# Shaping a minibinder against bacterial acyl carrier protein

The starting design is a 94-residue minibinder that rests mainly through its fourth helix on a bacterial acyl carrier protein. All structures and binding changes described here are computational predictions, not experimental observations.

Target sequence: MTITTEALREFIKDNFLFGREPNFSNDESFLDMGLIDSTGVLELVGHLEREYRIKIEDDELVPDNLDSINRIVEFVVSKQAAAWC

Starting binder: SFEGTTPEERRALRKEGRKIAKAWAKRLRALPPEERPAVARKILADALAGAKTEEDLKLLIDTGEALNEEVPLSEGELHFIFGVFLRKVRNALQ

Here is the predicted structure of the unmutated complex.
């Protein structure tokens, strides 16, 4: 399955915003917004692994990879490309 | 999960986990903000390395969940670190 910003915004809407539309850009930091706590990180990671059929290593669970919609999209795309190799 | 744990044991684990989490949060709060992530990683790695039994790992689960409550969301990098810790402990329980 191909990740899109639209699909990820829908997931964020349903799981972190109680059904409210995200009113922030795709590059806004989740941590700066206080959007996701430690349990939220686990839920997000589990979702990405199941939905996009990737394995995220413990040392990859860092803000650089996961702290915005754009960062997540780029990260998931890179993981899917690496799995082909 | 805490399968095989009595209600009394479960309450004791939660109480001890909160006590440990408060102590760790106090240590982190006493540090300059820029030092907190590295020290948090060290504390959590040492705790996981020291866990010898399933009971130890169950205590670490409760401790990690309590850290979620003890550390404010403004410490966002710490919450990522706590999430990694919880994932590691849960995997070790398998």

At one end of the interface, the binder's Asn68, Leu73, His79 and Phe82 gather around the target's Asp37 and Ser38. Binder Phe80, Val84 and Leu86 cover a hydrophobic surface that includes target Leu31, Leu42 and Leu61. Farther along, binder Arg87 and Lys88 meet a charged region around target Asp58. Each variant is made from the running best and compared with it, beginning with this design.

## 1. His79→Lys

Would His79→Lys make the binder better? Probably not; it looks worse in the prediction. On helix 4, His79 lies against target Asp37 and Ser38 and hydrogen-bonds to the serine's backbone. The lysine variant has no reliable pose. A positive charge might seem suited to the aspartate, but a flexible chain may be a poor substitute for the compact ring. His79 stays.

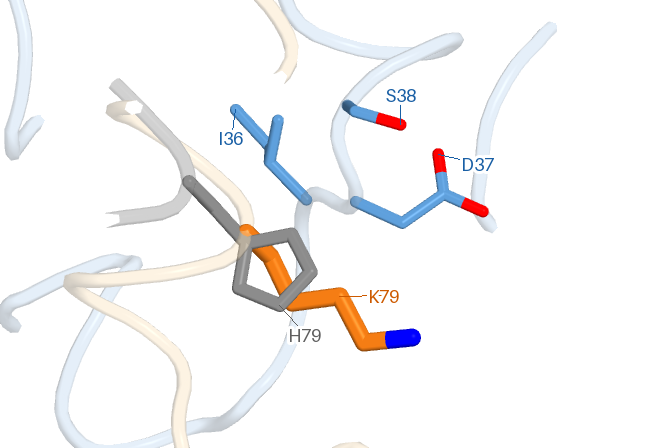
His79→Lys beside target Ile36, Asp37 and Ser38, with the old side chain gray, the new one orange and target residues blue. Dashes in these pictures mark polar contacts in a single prediction; only those that persist from model to model count as bonds in the text.

## 2. Gly83→Leu

If Gly83→Leu were made, would you expect a stronger or weaker binder? Weaker, by prediction. Gly83, on helix 4, only grazes target Ser38 and Leu42, and the leucine variant cannot be placed with confidence. Having no side chain here may be what lets the helix approach the target, and glycine is retained.

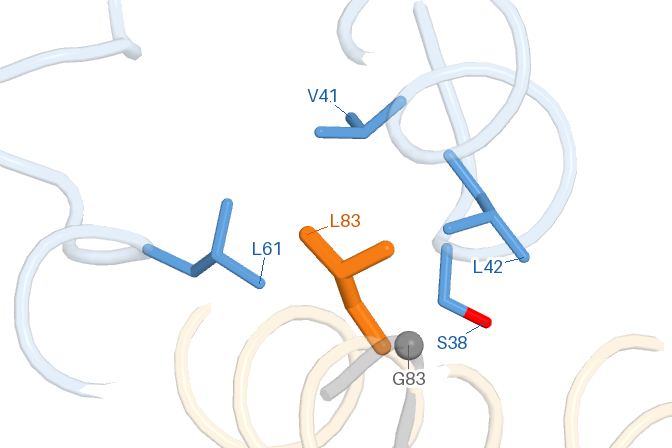
Gly83→Leu with target Ser38, Val41, Leu42 and Leu61.

## 3. Arg87→Lys

Does Arg87→Lys make this a better binder? No, it is predicted to be a worse one. From helix 4, Arg87 forms salt bridges with target Glu49 and Asp58, hydrogen-bonds to the Ile56 backbone and touches Leu61, though it lies near the like charge of Lys55. Lysine leaves the pose uncertain, suggesting that positive charge alone does not satisfy this site. The mutation is dropped.

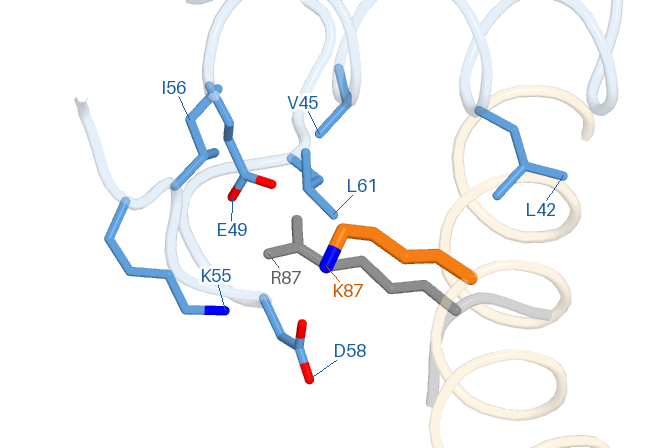
Arg87→Lys among target Glu49, Lys55, Ile56, Asp58 and Leu61.

## 4. Glu77→Leu

Would Glu77→Leu improve the binder? Probably, yes, according to the model. Glu77, early in helix 4, skims target Leu31, while leucine lightly touches both Leu31 and Pro63. Elsewhere, binder Phe80 gains contact with target Leu61, and binder Arg87 with target Val45. A nonpolar side chain plausibly suits this hydrophobic edge better than a carboxylate. This variant becomes the running best.

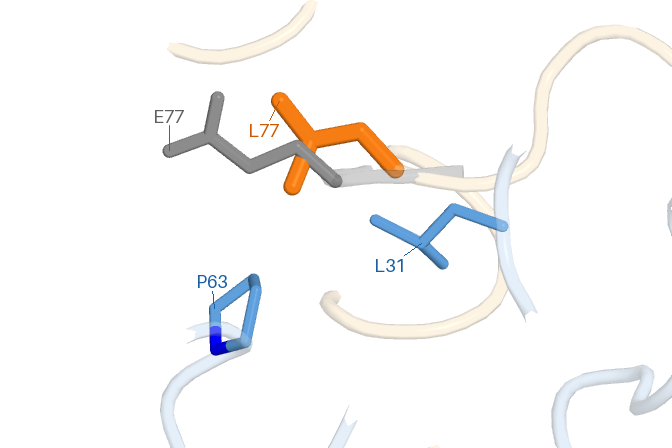
Glu77→Leu next to target Leu31 and Pro63.

## 5. Arg87→Ala

With Arg87→Ala, would you call the result stronger or weaker? Weaker, as modelled. In the running best, Arg87 lies along target Leu42, Val45 and Leu61 in addition to making its polar contacts. Alanine scarcely reaches the leucines, so it probably leaves this hydrophobic patch poorly covered. It is not kept.

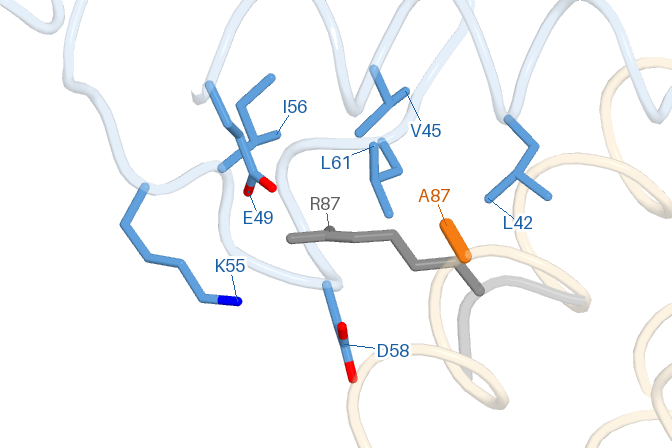
Arg87→Ala facing target Leu42, Val45, Glu49, Asp58 and Leu61.

## 6. Gly83→Gln

Does Gly83→Gln give a better binder? No, the prediction is far worse. Gly83 now brushes target Ser38 and Val41, and glutamine yields no trustworthy arrangement of the complex. A polar replacement has fared poorly, as did a nonpolar one, which points to size as the likely problem. Glycine stays.

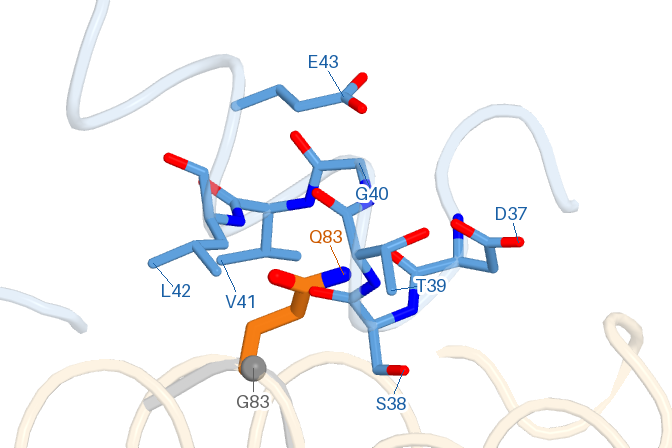
Gly83→Gln, laid onto the earlier design's pose, with target residues Asp37 through Glu43.

## 7. Arg87→Met

Would Arg87→Met make the binder better? Probably not; the computed result is worse. Methionine keeps contact with target Leu42 and Val45 but gives up Leu61 and arginine's polar interactions. Binder Asn68 also loses its hydrogen bond to the backbone of target Ser38. Nonpolar character alone seems insufficient, perhaps because this chain covers the patch incompletely. The running best is unchanged.

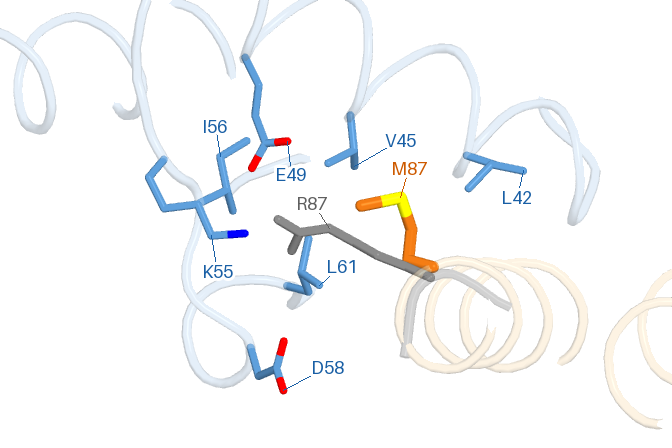
Arg87→Met with target Leu42, Val45, Glu49, Asp58 and Leu61.

## 8. Asn68→Trp

If Asn68→Trp were made, would binding be stronger or weaker? Much weaker, the model predicts. From helix 3, Asn68 hydrogen-bonds to target Asp37 and Ser38, including the serine's backbone. No dependable pose emerges with tryptophan, whose large ring probably cannot reproduce the small amide's bonding geometry. Asn68 remains.

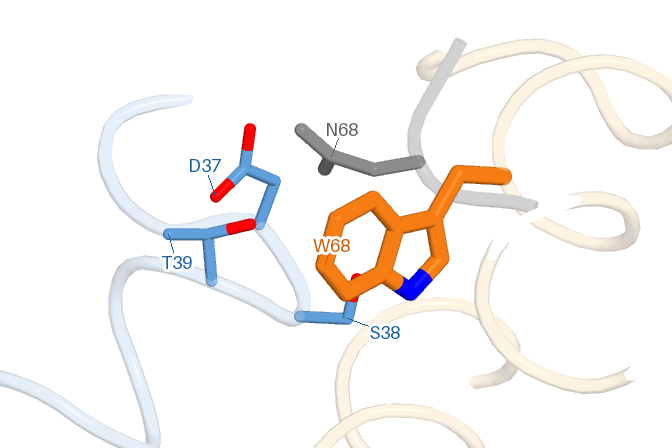
Asn68→Trp beside target Asp37, Ser38 and Thr39.

## 9. Gly83→Leu with Leu77 present

Does Gly83→Leu improve the binder now that it carries Leu77? No, it is predicted to be far worse. Glycine's light touch on target Ser38 and Val41 gives way to an uncertain pose. The mutation at binder position 77 has apparently made no room here, and leucine is again set aside.

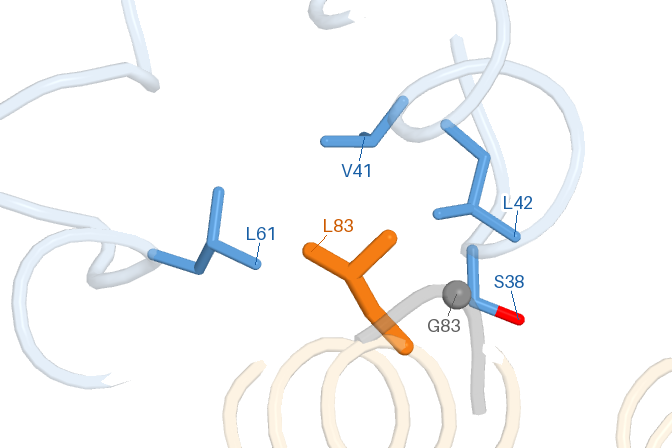
Gly83→Leu near target Ser38, Val41, Leu42 and Leu61.

## 10. Leu77→Trp

Would Leu77→Trp help? Probably not; it looks far worse in the model. Leu77 only just reaches target Leu31 and Pro63, so a larger group might seem useful. Yet the tryptophan variant has no convincing placement, and its broad, rigid ring may be hard to accommodate at this edge. Leu77 is kept.

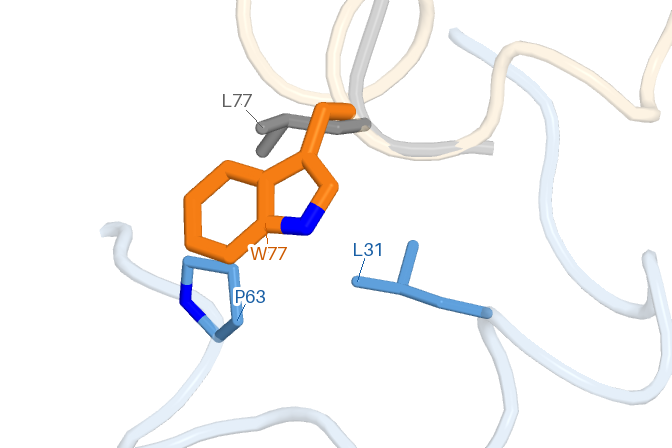
Leu77→Trp alongside target Leu31 and Pro63.

## 11. Arg90→Lys

After Arg90→Lys, would you expect a stronger or weaker binder? Neither; the prediction is comparable to before. Late in helix 4, either side chain rests against target Leu42. That contact presumably uses the hydrocarbon stretch that both residues offer, so the kind of charged tip matters little. The running best keeps Arg90.

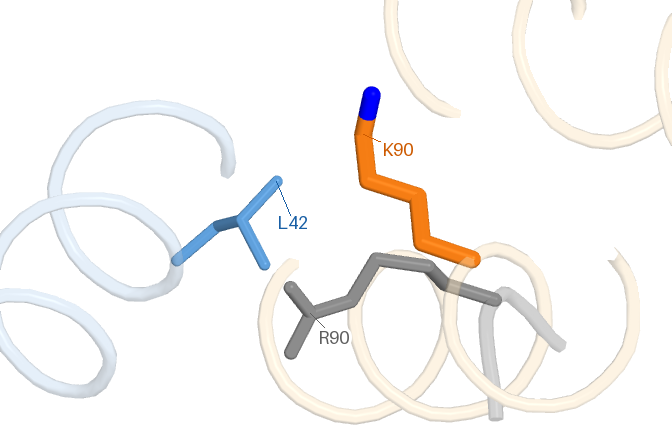
Arg90→Lys next to target Leu42.

## 12. Leu73→Lys

Does Leu73→Lys make a better binder? No, it is predicted to be about the same. Leu73 sits in a binder loop against target Asp37, and lysine preserves that contact. Although the charges are opposite, no salt bridge appears, which may explain the lack of benefit. Leu73 stays.

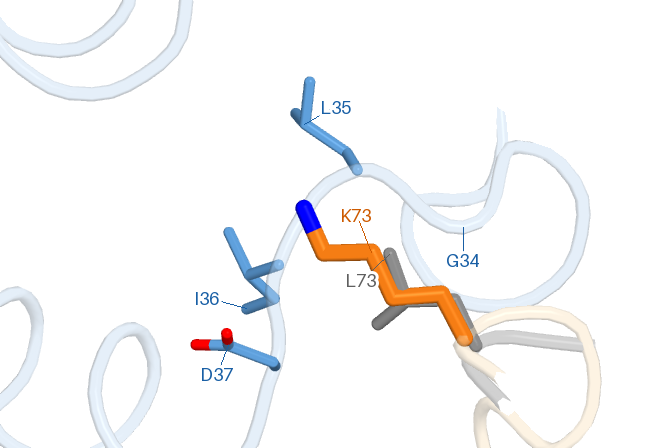
Leu73→Lys with target Gly34, Leu35, Ile36 and Asp37.

## 13. Leu77→Phe

Would Leu77→Phe make the binder better? Probably not; it is modelled as worse. Where leucine brushes target Leu31 and Pro63, phenylalanine settles onto Pro63. However, binder Phe80 loses target Leu61, and binder Arg87 loses target Leu42 and Val45. The ring may gain its local contact by shifting the rest of the helix, and it is not carried forward.

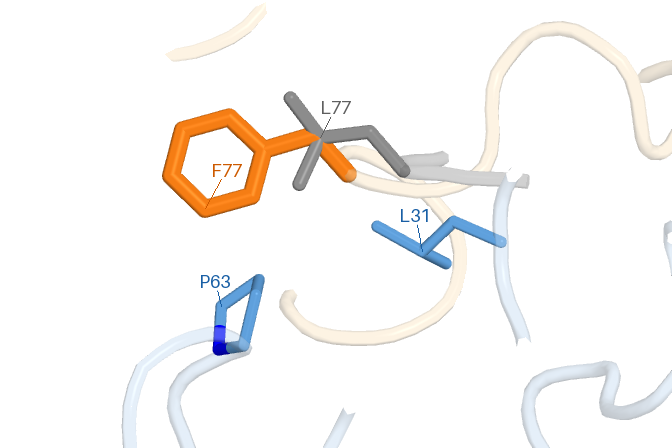
Leu77→Phe beside target Leu31 and Pro63.

## 14. Arg87→Val

If Arg87→Val were made, would you call the result stronger or weaker? Far stronger, by prediction. Valine retains contact with target Leu42, Val45 and Leu61 while shedding the salt bridges, the backbone hydrogen bond and the like-charge encounter with target Lys55. Binder Leu86 gains contact with target Ser38 and Thr39, although binder Phe80 loses target Val41.

Set beside lysine, alanine and methionine, valine suggests that a compact, branched shape fits this patch especially well. Arginine's salt bridges may have been offset by nearby repulsion and the cost of ordering a long chain. This variant, carrying Leu77 and Val87, becomes the running best.

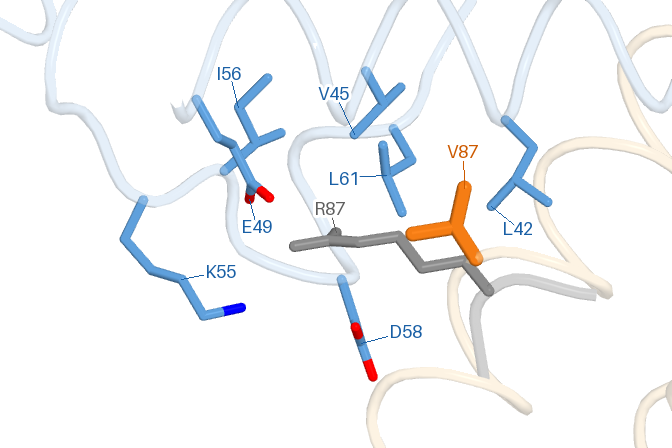
Arg87→Val among target Leu42, Val45, Glu49, Lys55, Asp58 and Leu61.

## 15. Phe80→Val

Does Phe80→Val improve the binder? No, the computed outcome is far worse. From helix 4, Phe80 spans target Leu31, Leu61, Val62, Pro63 and Leu66. With valine, the binder cannot be positioned reliably. The smaller side chain probably cannot fill such a broad hydrophobic site, and Phe80 is retained.

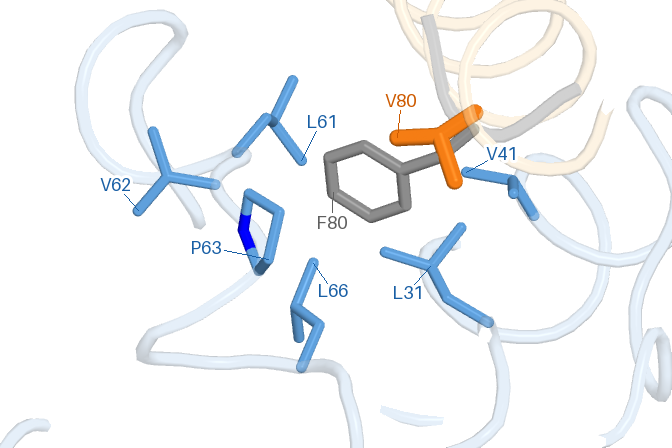
Phe80→Val with target Leu31, Val41, Leu61, Val62, Pro63 and Leu66.

## 16. Leu86→Met

Would Leu86→Met be an improvement? Probably not; predicted binding looks unchanged. Leu86, on helix 4, touches target Ser38 and Thr39, whereas methionine touches Thr39 and Leu42. Binder Asn68 also picks up target Thr39. These similarly sized nonpolar residues seem to trade contacts of comparable value. Leu86 stays.

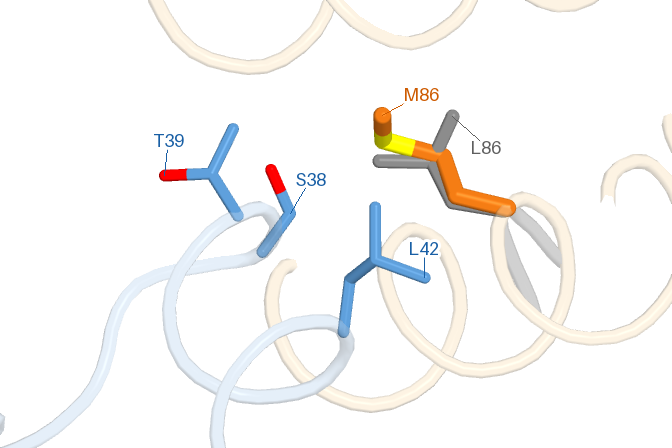
Leu86→Met near target Ser38, Thr39 and Leu42.

## 17. Phe82→Ile

With Phe82→Ile, would you expect stronger or weaker binding? Stronger, the model predicts. Phe82, on helix 4, makes only glancing contact with target Ser38 in the running best, while isoleucine sits against it. Binder Asn68 also packs against that serine, and binder His79 gains hydrogen bonds to it. The smaller side chain may let its polar neighbours settle closer. This variant becomes the running best.

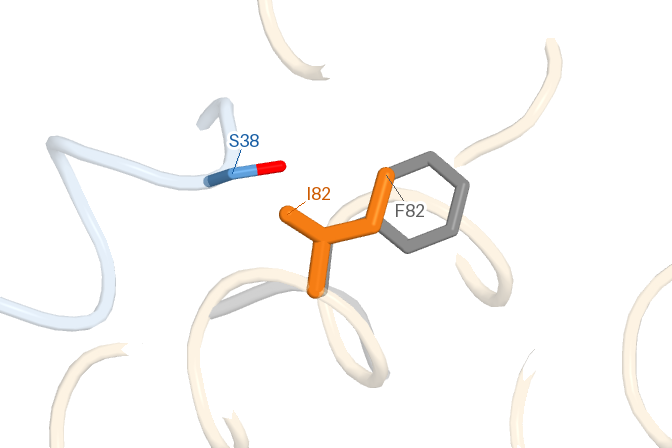
Phe82→Ile beside target Ser38.

## What this target wants from a binder

The best design overall carries Glu77→Leu, Phe82→Ile and Arg87→Val. It is predicted to bind far better than the start, and its interface is modelled with confidence.

Final binder: SFEGTTPEERRALRKEGRKIAKAWAKRLRALPPEERPAVARKILADALAGAKTEEDLKLLIDTGEALNEEVPLSEGLLHFIIGVFLVKVRNALQ

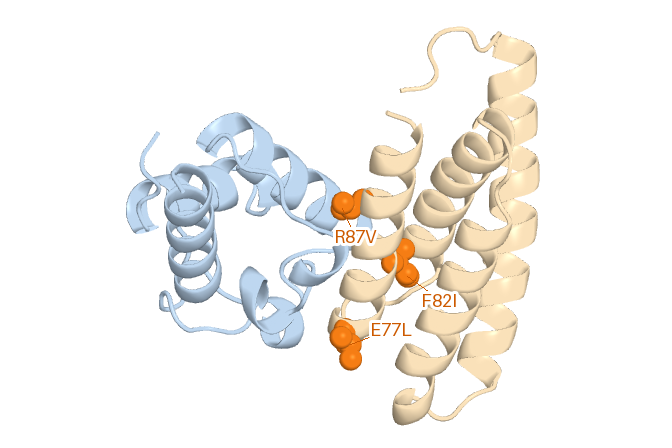
The whole final complex, with the target pale blue, the binder pale orange and the side chains that differ from the start as orange spheres.

On the target's hydrophobic surface, the predictions favor nonpolar side chains matched in size to each site. Binder position 80 suits a phenylalanine ring spread across target Leu31, Leu61, Val62, Pro63 and Leu66. Binder position 87 suits a compact valine against target Leu42, Val45 and Leu61, even at the expense of salt bridges. At the edge, binder position 77 does best with leucine among the residues tried.

Around target Asp37 and Ser38, the predictions favor hydrogen bonding and a close approach. Binder Asn68 and His79 supply the bonds, Ile82 packs beside them, and Gly83 appears to leave the necessary clearance. Binder positions 73, 86 and 90 tolerate the mutations tried, without gain.

The predictions argue against leucine or glutamine at binder position 83, aromatic rings at 77, tryptophan at 68, lysine at 79 and shrinking Phe80 to valine. They also disfavor lysine, alanine and methionine at 87, where shape seems to count for more than charge or hydrophobicity alone.